Side-chain recognition between a helical minibinder and recombination activating protein 1

A tryptophan, set in a short helix beside a glycine- and valine-rich loop, marked the binding site on recombination activating protein 1 from Trebouxiophyceae, represented here by what may be a single domain. Every structure and binding outcome described below came from computation rather than measurement.

Target sequence: MARQGESEEDRAARKATKKQLKAERRAVREGRPPETYGQKECDLCHQLKDLLIRCQVDKTEAWHMVCGKCWKDVSGGVVDGDDDHPLYRYGGLWKNLHRPATG

Starting binder, 90 residues: LNRMERLMIAGRRMLRRVARVQRLERRSHTERGLQRIEGIYNEFLIELNQLIAQLAPYMGNLDALEVFVNLNVARRDIRRFLARRAAARQ

The predicted pose of the binder on its target:
């Protein structure tokens, strides 16, 4: 039975996330951090990234963290936005401080 | 060095030059000093536009993306300064 308002798919995803976090913490304690250590999710594609761009993308004016690929789509590849992306606003960069310098 | 690496080096050098002039700008209080900074910034915009255009194909590389975004921010800040200066003349 799913929790209140939670599908079986959502429950399985939550459980998998908990398991992954436990394994990651164990690997870090043992000196073997995972390749994705310190990464954060892109708000649009949900992939883990080492660099995210903080921006507004719609009339809600909510701040999002988006990867370079999604950023190109929402901004037109311009930090100030262009005529095709009038609601876009730039808010800075986030960088994973645990990322190796090259690779 | 490949083309992308050369462009990143040039971009980082340009960012250091912009930062140095931005520090000078914060200490400049005379019209003559601000006009000198305007001249430097206009020259910087030419190089910034070229670097930004040349780095655009490399947005899949994380380090190139970082340099590209920072060059864009520097260009925006310079454009804002120049706009304030133009408005002050009216």
């Amino acid at each position: 039975m799913a929790r209140q308002g939670e599908s079986e798919e959502d429950r399985a995803a939550r459980k998998a996330t908990k398991k992954q976090l436990k394994a990651e913490r164990r690997a870090v304690r043992e000196g073997r951090p995972p390749e994705t250590y310190g990464q954060k999710e892109c708000d649009l594609c949900h992939q883990l990234k080492d660099l995210l761009i903080r921006c507004q993308v719609d009339k809600t004016e909510a701040w999002h963290m988006v990867c370079g690929k999604c950023w190109k789509d929402v901004s037109g590849g311009v930090v100030d936005g262009d005529d095709d992306h009038p609601l876009y606003r730039y808010g800075g960069l986030w960088k994973n401080l645990h990322r190796p310098a090259t690779g | 060095l490949n083309r992308m690496e050369r462009l990143m080096i040039a971009g980082r050098r340009m960012l250091r030059r912009v930062a140095r002039v931005q520090r000078l700008e914060r200490r400049s209080h005379t019209e003559r000093g601000l006009q000198r900074i305007e001249g430097i910034y206009n020259e910087f915009l030419i190089e910034l536009n070229q670097l930004i255009a040349q780095l655009a194909p490399y947005m899949g590389n994380l380090d190139a993306l970082e340099v590209f975004v920072n060059l864009n921010v520097a260009r925006r800040d310079i454009r804002r300064f120049l706009a304030r200066r133009a408005a002050a003349r009216q």

The binder initially presented its third helix to the target's Trp71, the loop from Gly77 to Asp80, and strand residues including Leu51, Ile53, Tyr90 and Lys95. Each variant was made from, and compared with, the parent sequence, meaning the best binder up to that point.

(1) The L62E variant looked like a far better binder than the parent sequence in the prediction. Leu62, in the binder's third helix, had rested against the target's Asp50, Leu51 and Arg99. Glutamate exchanged the Arg99 contact for Lys49 and hydrogen-bonded to the backbone of Asp50 and Leu51. These bonds, unavailable to a leucine side chain, probably outweighed repulsion from Asp50. The change was carried forward.

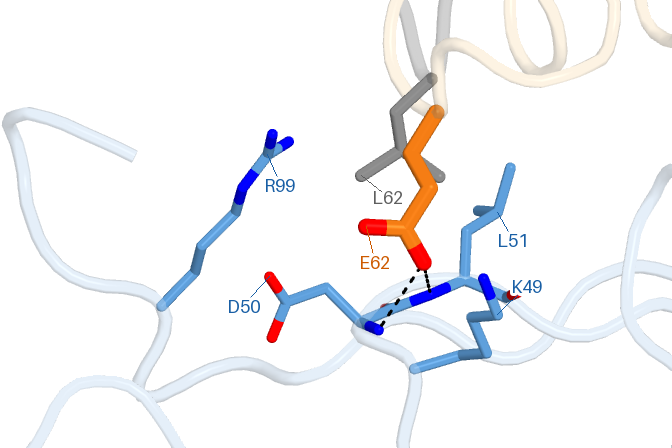
L62E beside target Lys49, Asp50, Leu51 and Arg99, with the old side chain gray, the new one orange and target residues blue. Throughout, dashed lines are the polar contacts of just the one model drawn; the text counts only contacts that most of the models share.

(2) Predicted affinity after E66W+R76N stood below that of the parent sequence. Binder Glu66 had formed a salt bridge with target Lys95, whereas tryptophan offered only packing against Leu51 and Leu93. Farther along the helix, asparagine replaced Arg76's salt bridge to target Asp80 with a hydrogen bond. Either lost charge pair could have contributed, and neither change was kept.

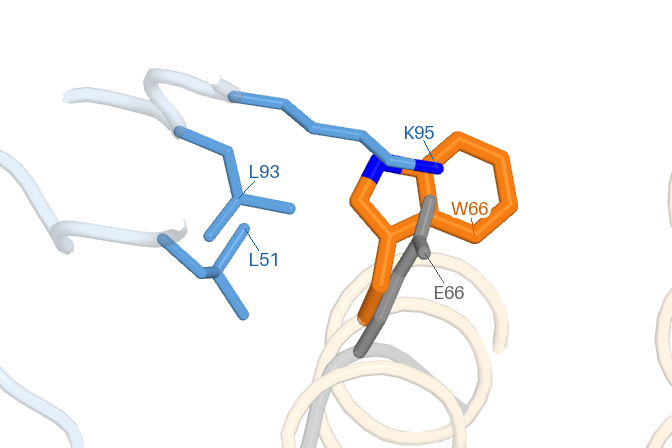
E66W with target Leu51, Leu93 and Lys95.

(3) Next, M59I+R76S was examined. Modelled binding was enhanced by it. In the binder's second helix, Met59 had grazed target Gly68, and isoleucine grazed target Lys72 instead. Serine hydrogen-bonded to target Asp80, which lost its salt bridges to binder Arg76 and Arg80. The contacts did not explain the gain, and neither change could be credited alone. Both entered the parent sequence.

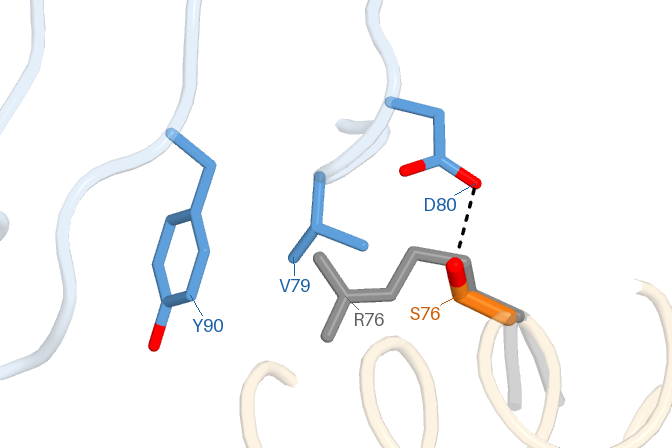
R76S with target Val79, Asp80 and Tyr90.

(4) The computation for S76K gave weaker binding to the target. Lysine replaced serine's hydrogen bond to target Asp80 with packing and a salt bridge. Pairing opposite charges carries costs in desolvation and side-chain freedom, which may have gone unrepaid here. Ser76 stayed.

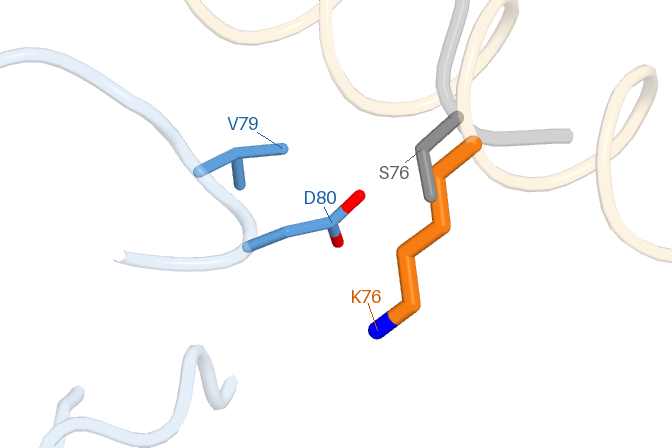
S76K with target Val79 and Asp80.

(5) With F68W swapped in, the design ended up a far weaker predicted binder. Both aromatic rings lay against target Trp71, but binder Asn72 lost its hydrogen bond to the backbone of target Val79. The larger indole may have disturbed the fit against the neighboring loop. Phe68 was retained.

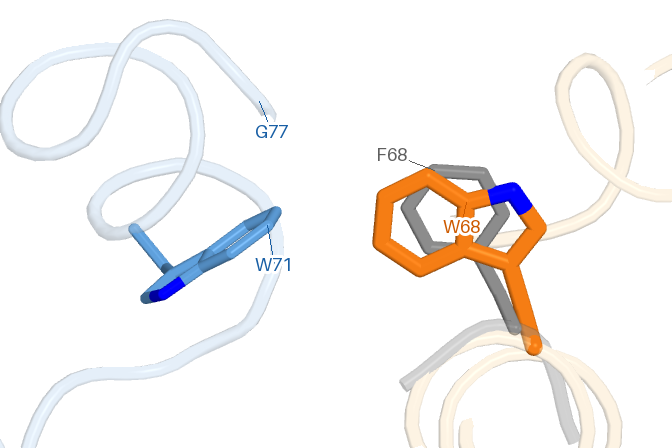
F68W with target Trp71 and Gly77.

(6) Following N72V, the target was expected to be bound far less well than by the parent sequence. Binder Asn72 had both touched target Val79 and hydrogen-bonded to its backbone. Valine packed against Val78 and Val79 but had no polar group, suggesting that nonpolar contact could not replace that bond. The change was dropped.

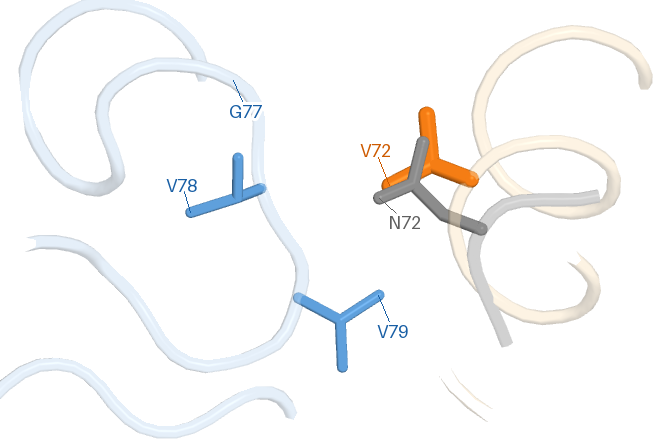
N72V with target Gly77, Val78 and Val79.

(7) The V73A variant looked like a worse binder than the parent sequence when modelled. Binder Val73 had nestled against the target's Val79 and Tyr90, while alanine only brushed Val79. The smaller side chain presumably left this hydrophobic patch underfilled, and valine remained.

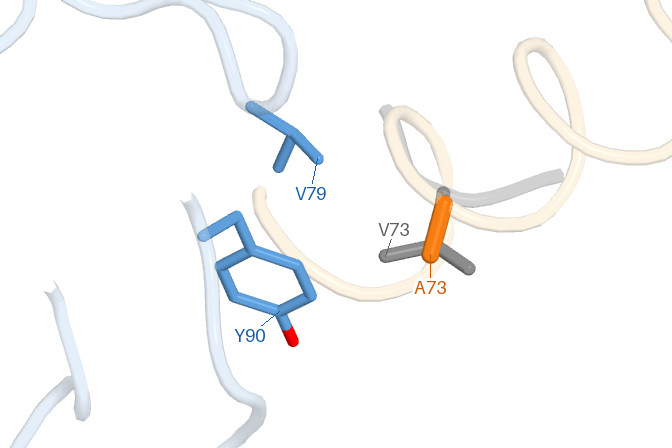
V73A with target Val79 and Tyr90.

(8) Computed affinity after L65M+F68H fell below that of the parent sequence. Methionine kept leucine's contacts with target Leu51, Ile53 and Gly68, and histidine still met target Trp71. Some contacts were even gained elsewhere, so the pattern did not explain the decline. Methionine's flexibility or histidine's polarity might have been responsible. Neither was adopted.

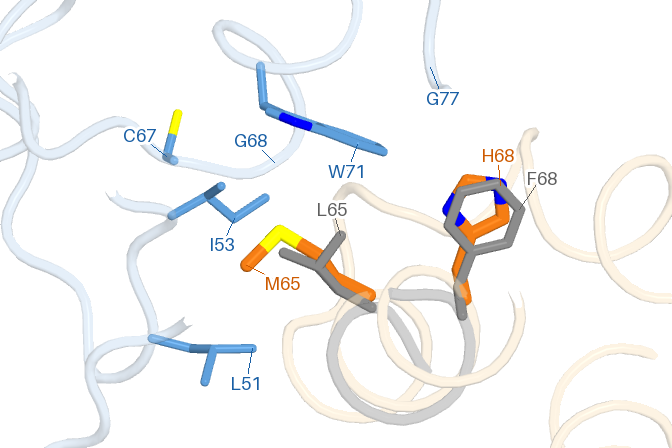
L65M+F68H with target Leu51, Ile53, Gly68 and Trp71.

(9) Here L65F was examined. Predicted binding was greatly diminished by it. Phenylalanine preserved leucine's contacts with target Leu51, Ile53 and Gly68 and also reached Trp71, but binder Val69 parted from target Leu93. The rigid ring may have been too bulky to let the helix seat properly. Leu65 stayed.

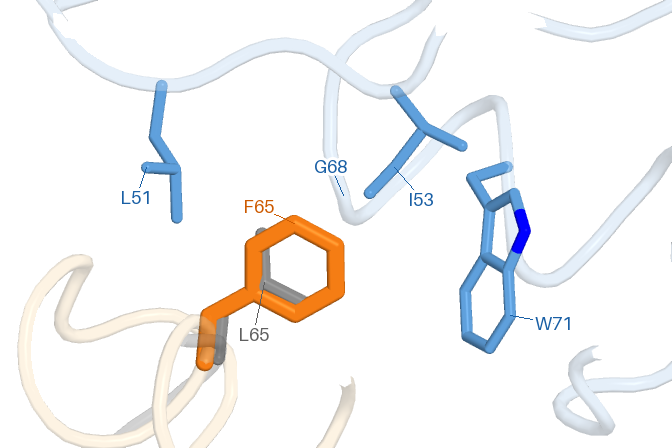
L65F with target Leu51, Ile53, Gly68 and Trp71.

(10) For E66Q, the computation returned weaker binding. Glutamine still lay against target Leu51 but lost glutamate's packing and salt bridge with Lys95. Since the two side chains are nearly identical in size, the result pointed to the negative charge. Glu66 was kept.

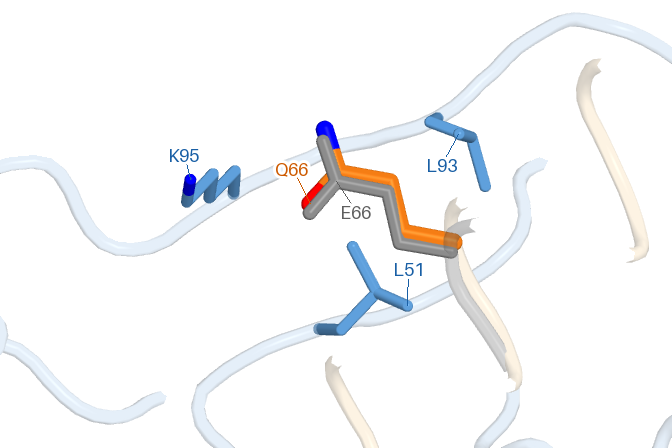
E66Q with target Leu51, Leu93 and Lys95.

(11) Swapping in E66M+N72V left a far weaker binder in the prediction. No reliable bound arrangement emerged, so the new contacts were unknown. The changes removed the groups that had engaged target Lys95 and the Val79 backbone, and N72V had already been very damaging alone. Both were discarded.

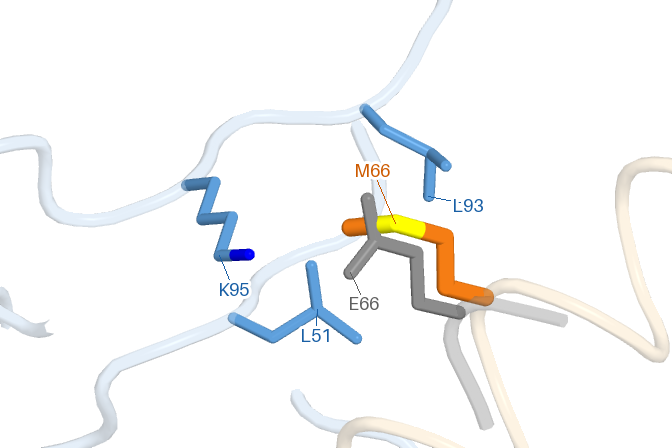
E66M with target Leu51, Leu93 and Lys95.

(12) Following E62F+R80L, the target was predicted to be held far more weakly than by the parent sequence. The complex was again too uncertain for contacts to be read. Phenylalanine could not reproduce Glu62's hydrogen bonds to the backbone of target Asp50 and Leu51, whereas binder Arg80 had only skimmed target Asp80. E62F was thus the likelier cause, though it was not isolated. Neither change was kept.

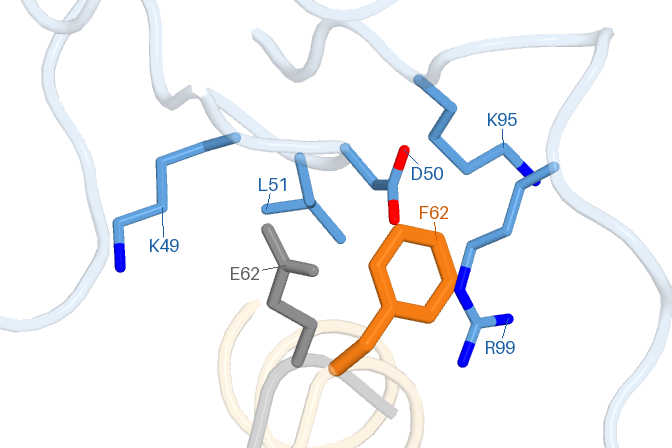
E62F with target Lys49, Asp50, Leu51, Lys95 and Arg99.

(13) The N72Q variant looked like a better binder than the parent sequence in the model. Glutamine preserved asparagine's packing and backbone hydrogen bond with target Val79 and also bonded to the backbone of Gly77. Binder Leu65 and Val69 gained contact with target Trp71. The extra methylene apparently let the amide engage the loop more fully, and the change was carried forward.

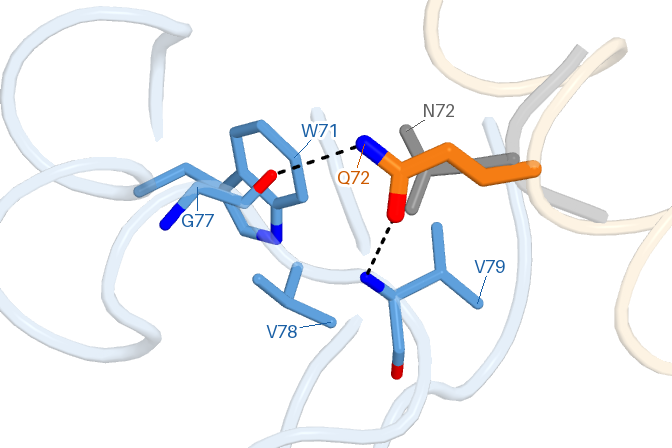
N72Q with target Trp71, Gly77, Val78 and Val79.

(14) Predicted affinity after E25Q+S76R stood about level with that of the parent sequence. Position 25, in the binder's first helix, made no lasting target contact with either residue. Arginine leaned against target Asp80 in place of serine's hydrogen bond, without a salt bridge. A long basic residue again brought no evident gain, and the parent sequence was unchanged.

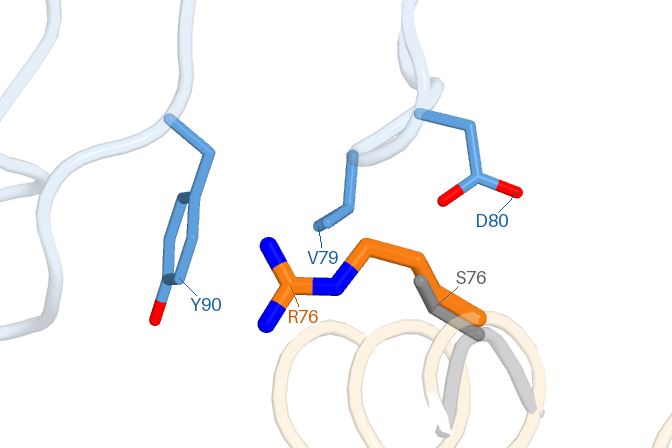
S76R with target Val79, Asp80 and Tyr90.

(15) Next, E66D was examined. Computed binding was essentially unaffected by it. Aspartate gave up glutamate's packing against target Lys95 but kept the salt bridge and the Leu51 contact. Set beside E66Q, this suggested that charge mattered more than length. Glu66 remained.

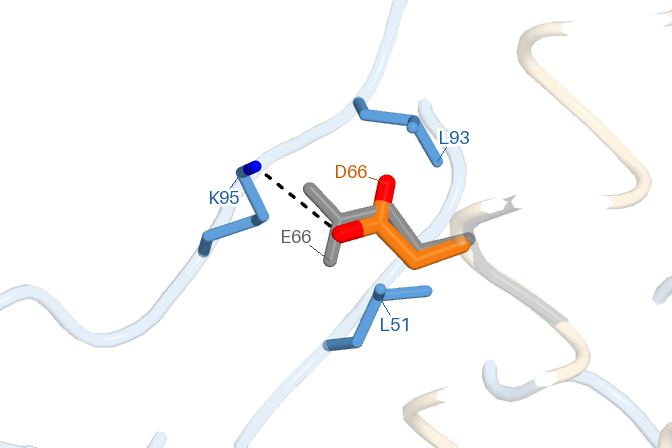
E66D with target Leu51, Leu93 and Lys95.

(16) The computation for Q72K gave far weaker binding. Lysine still bonded to the backbone of target Gly77 and touched Val79, but the hydrogen bond to Val79's backbone disappeared, as did binder Val69's contact with target Trp71. An amide can both donate and accept hydrogen bonds, while lysine only donates, which may explain the poorer match. Gln72 stayed.

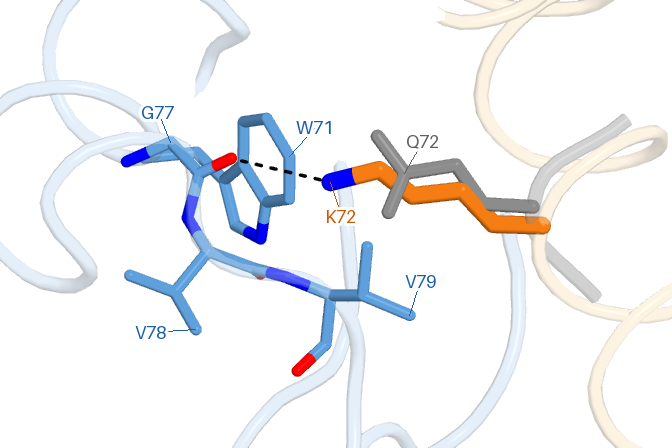
Q72K with target Trp71, Gly77, Val78 and Val79.

(17) With D63S swapped in, the variant was predicted to bind much like the parent sequence. Binder Asp63 had formed a salt bridge with target Arg99, whereas serine made only glancing contact with Ala101 and Thr102. That bridge, to a loop near the target's chain end, apparently contributed little. The change was not adopted.

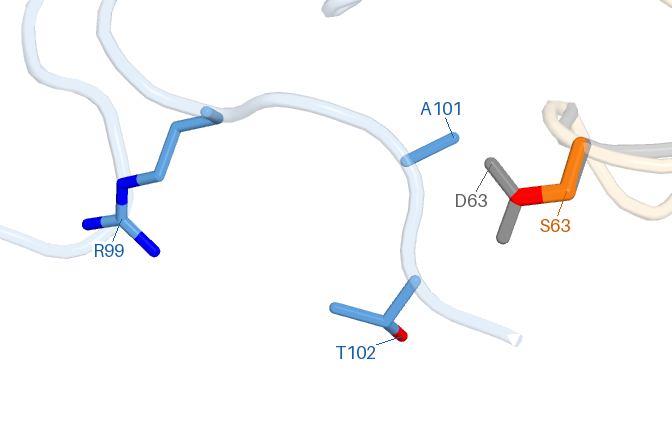
D63S with target Arg99, Ala101 and Thr102.

(18) Following S76A, the target was expected to be bound about as well as by the parent sequence. Alanine scarcely reached target Asp80 and could not make serine's hydrogen bond, which therefore seemed dispensable. Ser76 was left in place.

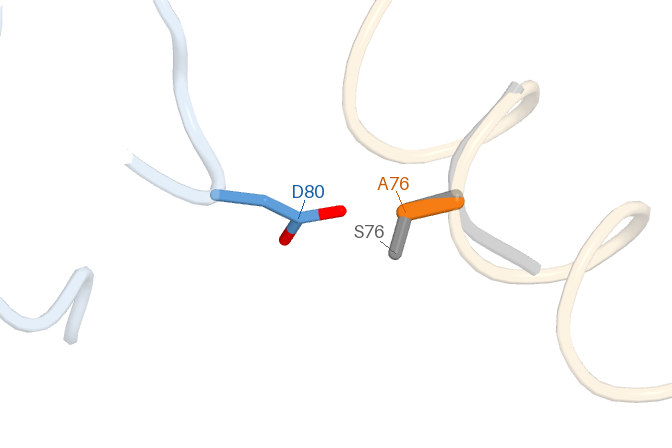
S76A with target Asp80.

The best design overall was the variant from paragraph 13, carrying M59I+L62E+N72Q+R76S. It was predicted to bind far better than the starting binder, with a confidently modelled interface.

Final binder: LNRMERLMIAGRRMLRRVARVQRLERRSHTERGLQRIEGIYNEFLIELNQLIAQLAPYIGNEDALEVFVNLQVARSDIRRFLARRAAARQ

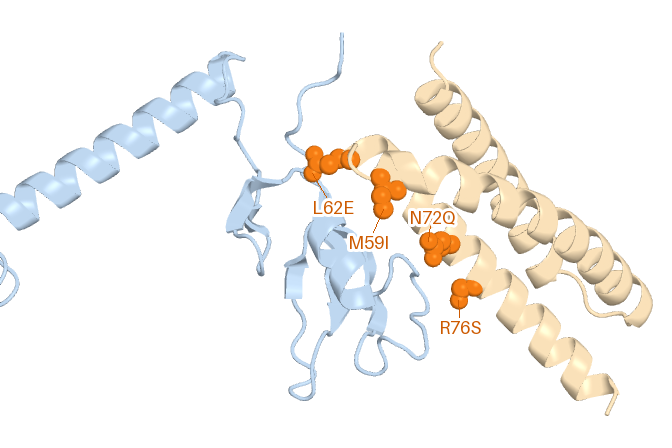
The final complex, with the target pale blue, the binder pale orange and the side chains that differ from the start as orange spheres.

The predictions favored a helix with polar side chains that gripped the target's backbone on either side of a closely fitted hydrophobic center. Binder position 62 was best served by glutamate, bonding to the backbone of target Asp50 and Leu51. Position 72 called for a neutral amide able to bond to the backbone of target Val79, preferably glutamine, which also reached Gly77. Position 66 needed an acid, either glutamate or aspartate, opposite target Lys95.

In the center, the predictions favored binder Leu65 against target Leu51 and Ile53, Phe68 against Trp71, and Val73 against Val79 and Tyr90. Binder Val69 met the target's Trp71, Tyr90 and Leu93 but was never varied, and Ile59 was never tested alone. Position 63 tolerated loss of its charge, and serine or alanine sufficed at 76. The changes to avoid, by these predictions, were larger aromatic residues at 65 or 68, a neutral residue at 66, valine or lysine at 72, alanine at 73 and lysine at 76.